Mutating a minibinder against an SCP2 domain-containing protein

The target was an SCP2 domain-containing protein from a Thermoleophilaceae bacterium.

Target sequence: MNEGAASEAREAPAAPTAESGRRADQLMDVLENFLAAACQADERLARRLCVADTVWTTYLTDADQAFTIYLDRFPIEFRRDEDPSAEVKVYGSVADNIDAWTGRNFLGLAIANGTVTYEGPVRKVLRVVPMFRPLGRHGDFRTLVQRSSAS

Starting binder sequence: SEEFIKKIVKKLIKDAIKKLKEHGIDFDSDKPTKRQKTILKLVAVEELFAKIEDDDLQIELFKKLVR

Predicted starting complex, target first:
Amino acid sequence: MNEGAASEAREAPAAPTAESGRRADQLMDVLENFLAAACQADERLARRLCVADTVWTTYLTDADQAFTIYLDRFPIEFRRDEDPSAEVKVYGSVADNIDAWTGRNFLGLAIANGTVTYEGPVRKVLRVVPMFRPLGRHGDFRTLVQRSSAS
Amino acid sequence: SEEFIKKIVKKLIKDAIKKLKEHGIDFDSDKPTKRQKTILKLVAVEELFAKIEDDDLQIELFKKLVR
Repeated sequence: MNEGAASEAREAPAAPTAESGRRADQLMDVLENFLAAACQADERLARRLCVADTVWTTYLTDADQAFTIYLDRFPIEFRRDEDPSAEVKVYGSVADNIDAWTGRNFLGLAIANGTVTYEGPVRKVLRVVPMFRPLGRHGDFRTLVQRSSAS
Repeated sequence: SEEFIKKIVKKLIKDAIKKLKEHGIDFDSDKPTKRQKTILKLVAVEELFAKIEDDDLQIELFKKLVR
């Protein structure tokens, strides 16, 4: 969402904004709640996610925030911070992350286009991909996308 | 059967190549780079999980795609 306000792209697009921060918090809330609910009430799903067996940090580049998902343990842990030792690191905007996690865009396409970048072993990146499908079908995620999608 | 699984894997890869082309990303199938192979596998795995709902079949296909 560009903006109604000033109308012109100003220095705000280069730095974190209150809007990108709110969207980052919303994304992290939905992810954390989904993972906690899976571990508490859908153990088969949670253990299927743990097949990834890795630690994944996402850097939300337009919000100056990061989160880490510990898929190497059960119950799955979620932390609203980077882990510098994370085996897989993924870099992208909040909007690109919402699109990938909801299935509105394939992560592989975003990587191919250069809008998302990653660090880590290829096999570990591939192991996390199955995780996206159940999240993208989760009703809370779809509502998040609809409410925050711009325009 | 093993032939059935191989046919599905080939179709998933073909579908992934087509999706990449539709998004302006055309790979030389004779000499793909390491990065291109990675991207193709990732898109093919995403196609698998978007299209196949049977858990056992998903796992079997996943193993073939990522071997």

Both the structures and the effect of each mutation were inferred from computational predictions, not measured.

The first variant carried D55E, which was favored by the calculation. In binder helix 3, aspartate had formed salt bridges with target R44 and R48, and glutamate kept them. The longer side chain may have reached the arginines more comfortably, though the partners were the same. This became the reference, the design on which further mutations were made and judged.

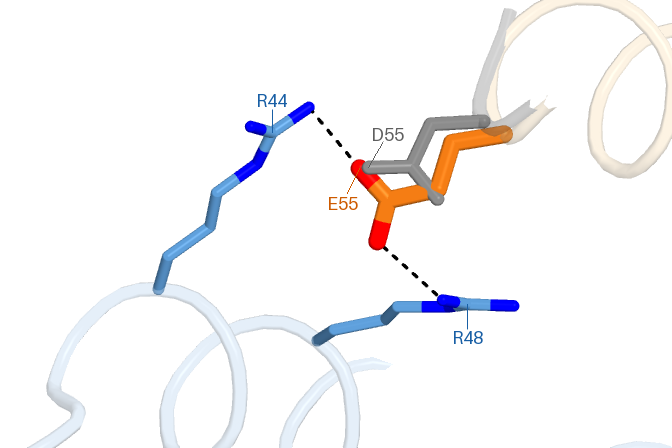
D55E beside target R44 and R48, with the old side chain gray, the new one orange and target residues blue. Each close-up shows one of several predicted models, with close polar atoms joined by dashes; only those that persist from model to model count as bonds in the text.

Combining L20Y in helix 1 with A50D in helix 2 gave a large predicted loss. Binder L20 had rested against target L109, while A50 only grazed target F106 and R133. The variant could not be placed reliably on the target, so it was unclear whether the bulkier ring or the new charge was responsible.

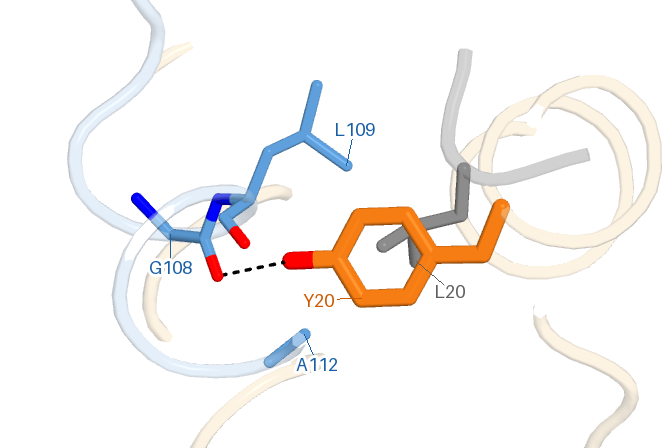
L20Y with target G108, L109 and A112.

With L20W and H23W, both in helix 1, predicted binding was much weaker. The original residues both leaned on target L109. Two tryptophans may have been too much bulk around one leucine, but there was no trustworthy model of the complex in which to check.

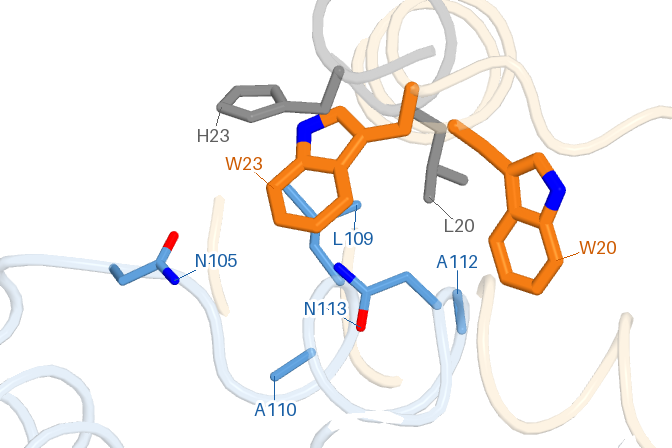
L20W and H23W with target N105, L109, A110, A112 and N113.

The helix 2 pair R35Y and E46Y was strongly disfavored by the calculation. Binder R35 had hydrogen-bonded to the backbone of target I111, and E46 to the backbone of target L107 and G108. Tyrosines would be unlikely to reproduce that geometry, although the variant's binding mode was too uncertain to inspect.

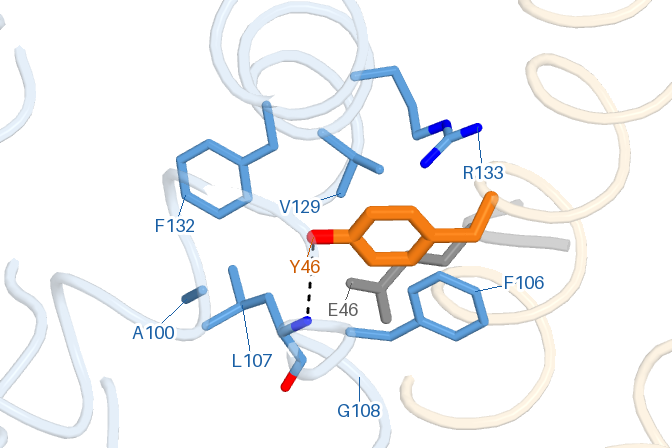
E46Y among target F106, L107, G108 and V129.

I39P and F49M, also in helix 2, reduced predicted binding. Binder I39 had touched target I111 and A112, whereas proline reached only A112, and binder R35 lost its hydrogen bond to the I111 backbone. Methionine kept the phenylalanine's contact with target P130. Proline tends to distort helices and was the likelier cause, but it was not tested alone.

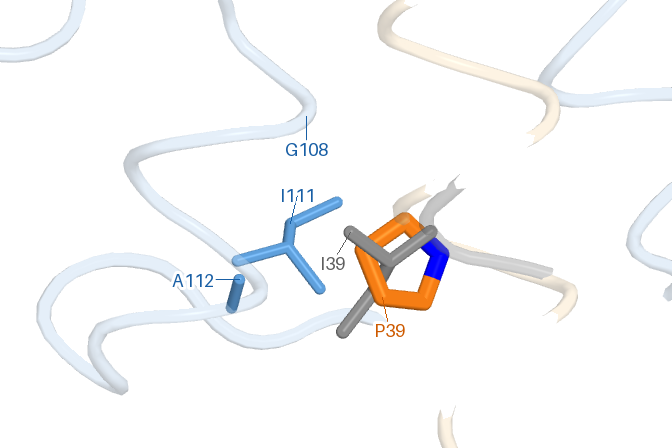
I39P next to target G108, I111 and A112.

Predicted binding was essentially unchanged by H23N. Asparagine lay against target L109 as histidine had, suggesting that this helix 1 position did not need a ring. The mutation was not kept.

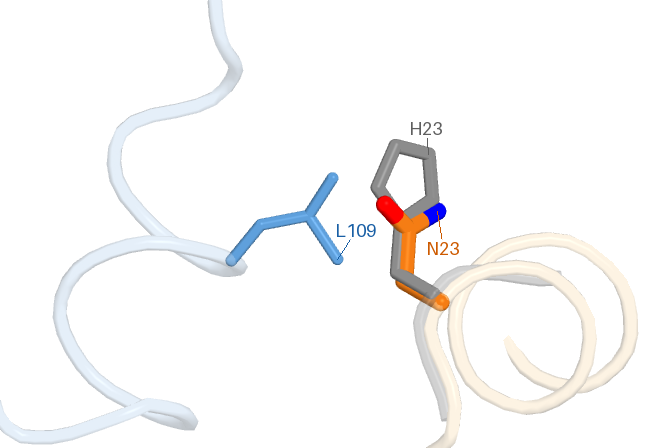
H23N alongside target L109.

K41M with F49I made little difference to predicted binding. In helix 2, methionine took over the lysine's contact with target L126, which probably relied on the hydrocarbon part of the side chain more than its charge. Isoleucine at 49 retained target P130 and added V129 and R133, but the wider contact brought the pair no net benefit. The reference still carried only D55E.

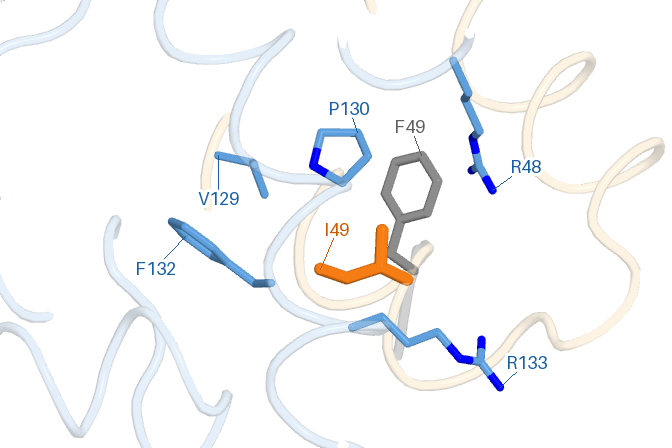
F49I with target V129, P130, F132 and R133.

E46Y together with F49M was predicted to diminish binding sharply. No dependable bound structure emerged. Since F49M had appeared in a less damaging variant, suspicion fell on removing binder E46, whose carboxylate was well suited to accept hydrogen bonds from the backbone of target L107 and G108.

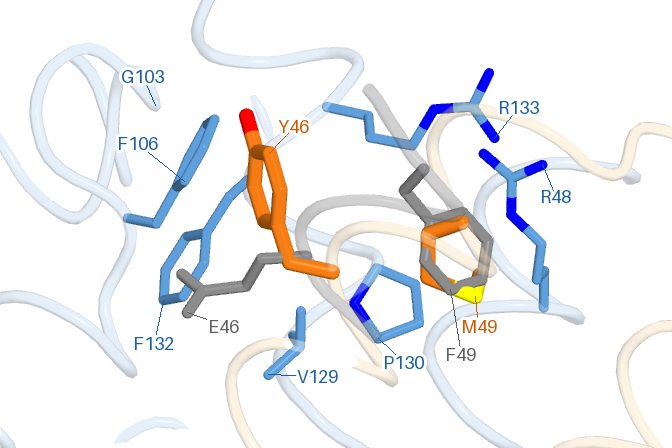
E46Y and F49M with target F106, V129, P130 and R133.

T38D and F49Y, both in helix 2, produced a predicted gain. Aspartate stayed against target V122, and tyrosine stayed against target P130 while its backbone hydrogen-bonded to target R133. Elsewhere, binder L42 picked up target V122 and V125, and E55 packed against target R48. The helix may have settled more snugly, though neither mutation could be credited alone. Both joined D55E in the reference.

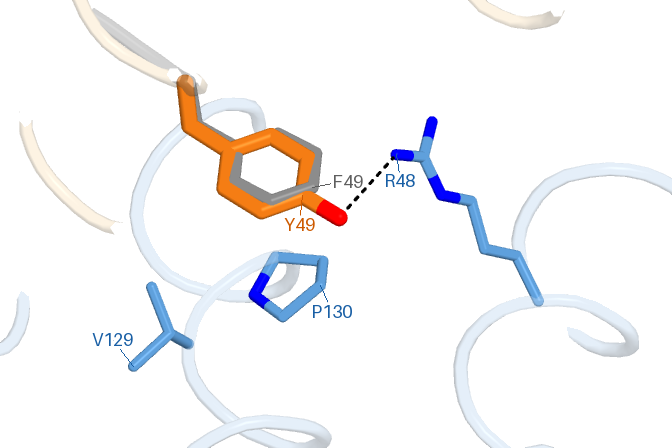
F49Y near target R48, V129 and P130.

Y49W made predicted binding far weaker. Tryptophan touched target P130, M131 and R133, but the backbone hydrogen bond to R133 disappeared. Binder E55 also lost its packing against target R48 while gaining a salt bridge to R44. The larger ring may have shifted this end of the interface, though the contacts did not explain the size of the loss.

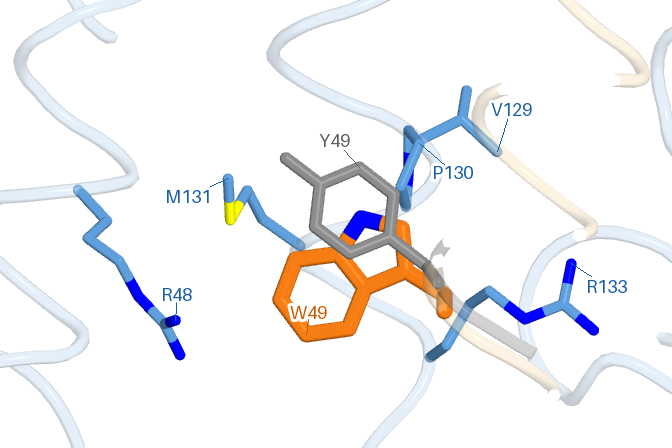
Y49W with target R48, P130, M131 and R133.

Y49D was disfavored by the calculation. Aspartate formed a salt bridge with target R133 but gave up P130, and binder E55 and Q58 lost their packing and hydrogen bond, respectively, with target R48. A charge pair apparently could not replace nonpolar contact with the proline.

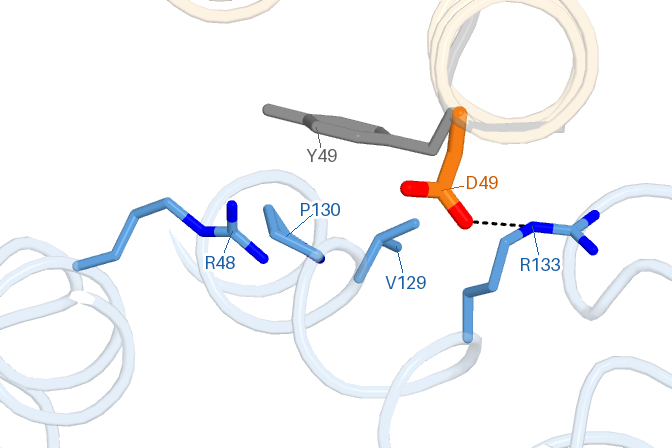
Y49D with target R48, V129, P130 and R133.

Predicted binding improved with I25H and L42I. In the loop after binder helix 1, histidine kept the isoleucine's contact with target A112 and also reached N113, forming a hydrogen bond that the old side chain could not offer. In helix 2, I42 met the same target residues as leucine had: G108, V122, V125 and L126. Binder E55 also regained its salt bridge to target R44. The new hydrogen bond was a plausible explanation, but the mutations were not separated, and both entered the reference.

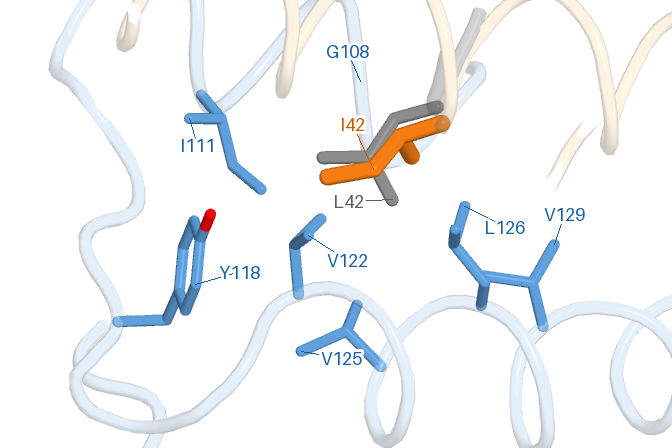
L42I among target G108, V122, V125 and L126.

Y49M plus V66I left predicted binding about where it was. Methionine covered target P130 and R133 as tyrosine had, and isoleucine in helix 3 preserved the valine's contact with target L126. Both positions seemed to allow some variety in nonpolar shape, and neither mutation was carried forward.

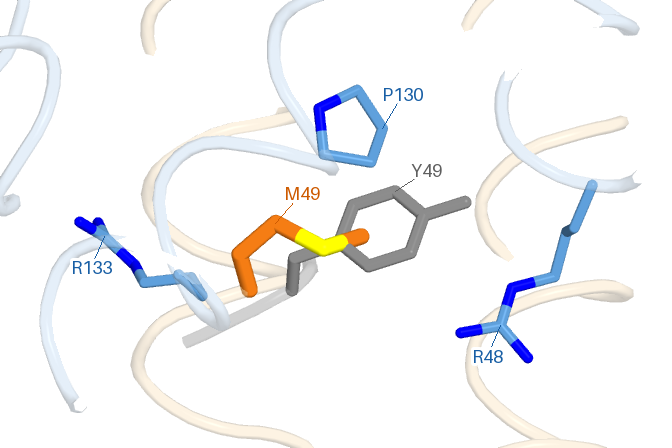
Y49M beside target R48, P130 and R133.

The calculation was largely indifferent to A50Q. Glutamine in helix 2 made fuller contact with target F106, which alanine had only brushed, and binder E53 gained a salt bridge to target R137. These additions apparently counted for little, so the reference kept its alanine.

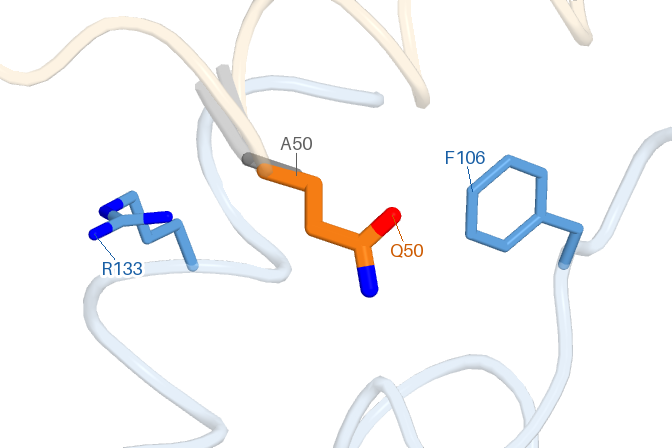
A50Q with target F106 and R133.

In helix 3, K63E and V66I gave no clear predicted gain or loss. Binder K63 had no consistent partner, and glutamate only skimmed target R127, probably too loosely for their opposite charges to matter. Position 66 again stayed on target L126. The reference stood.

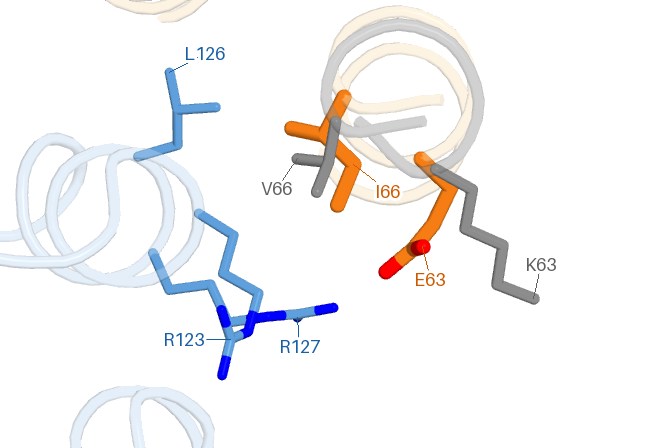
K63E and V66I near target R123, L126 and R127.

I42L combined with E46Y greatly reduced predicted binding. Position 42 returned to its original leucine with the same partners. Tyrosine at 46 lay against target G103, F106 and F132, without the glutamate's hydrogen bonds to the L107 and G108 backbone. Binder E47 also lost target F106, and Y49 lost target R133. This pointed toward E46Y, although the reversion may have contributed.

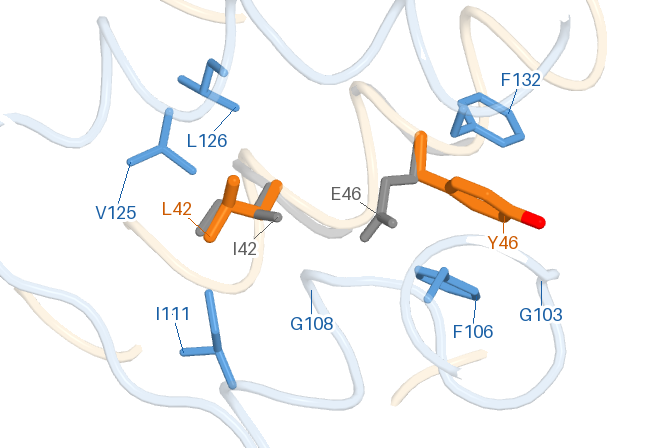
I42L and E46Y with target G103, F106, G108, L126 and F132.

With Y49F, predicted binding was about the same. Phenylalanine contacted target P130 and R133 just as tyrosine had, and there was no evident cost when binder V45 lost target V129 and E55 lost its salt bridge to target R44. The hydroxyl therefore looked dispensable in this background, but the reference retained Y49.

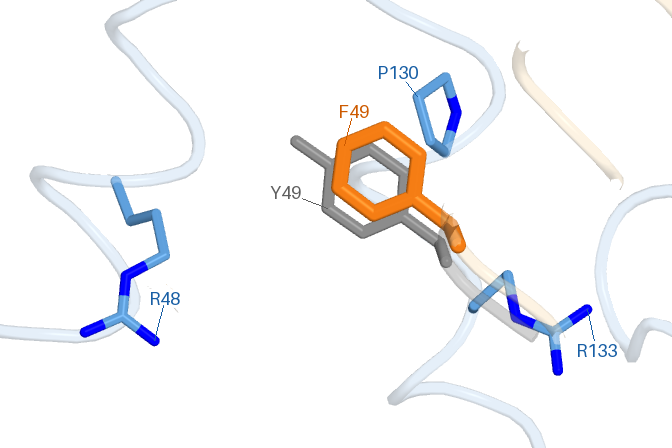
Y49F beside target R48, P130 and R133.

Pairing E46Y with F62N led to a large predicted loss. Tyrosine hydrogen-bonded to the backbone of target A100 instead of L107 and G108, and binder E47 again lost target F106. In helix 3, asparagine traded the phenylalanine's packing against target L126 and R127 for a hydrogen bond to the L126 backbone. The new polar contacts seemed poor substitutes for what had been removed.

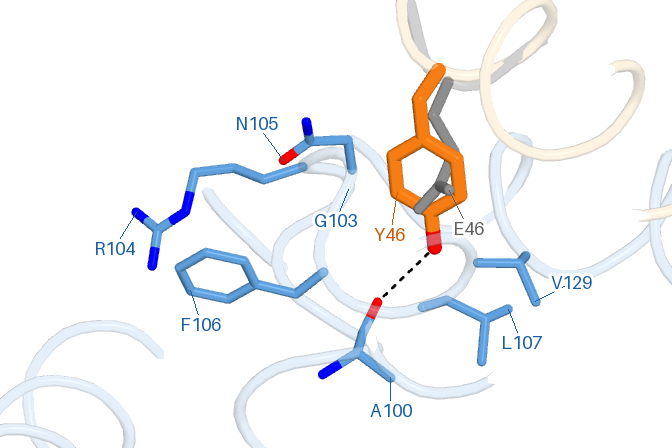
E46Y with target A100, G103, F106, L107 and V129.

The best design overall was the reference carrying I25H, T38D, L42I, F49Y and D55E. Its predicted binding was much stronger than that of the starting binder, and its interface was modelled with confidence.

Final binder sequence: SEEFIKKIVKKLIKDAIKKLKEHGHDFDSDKPTKRQKDILKIVAVEELYAKIEDEDLQIELFKKLVR

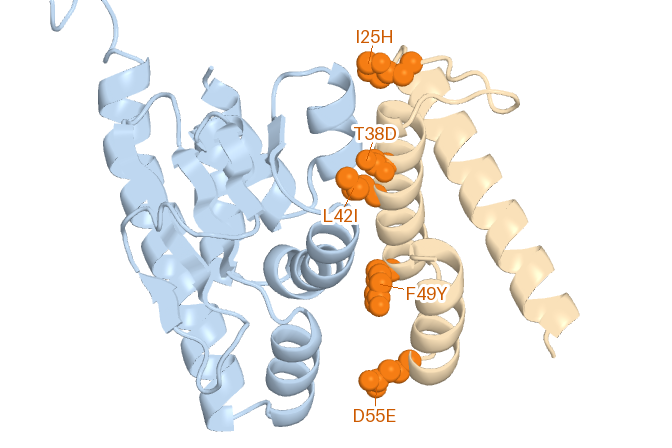
The whole final complex, with the target pale blue, the binder pale orange and side chains that differ from the start as orange spheres.

The predictions favored a binder that laid helix 2 along the target's F106 to A112 and V122 to R133 segments. Aliphatic side chains at binder positions 39, 42, 43 and 45 covered the largely nonpolar surface there, while R35 and E46 hydrogen-bonded to the target backbone. Glutamate at 46 looked especially worth keeping: every variant with tyrosine there fared far worse, although each also carried another mutation. Position 49 suited a medium or large, mostly nonpolar side chain against target P130. Tyrosine, phenylalanine, methionine and isoleucine were tolerated, while tryptophan and aspartate were disfavored.

Around that core, the calculation preferred glutamate to aspartate at binder position 55, facing target R44 and R48, the only gain traced to a single mutation. Histidine at 25 beside target N113 and aspartate at 38 beside target V122 each belonged to a favored pair. On the weaker evidence of double mutations, the predictions argued against bulky aromatics at binder positions 20 and 23, proline at 39, aspartate at 50 and a small polar residue in place of F62. Extra contacts at positions 50 and 63 brought no predicted benefit.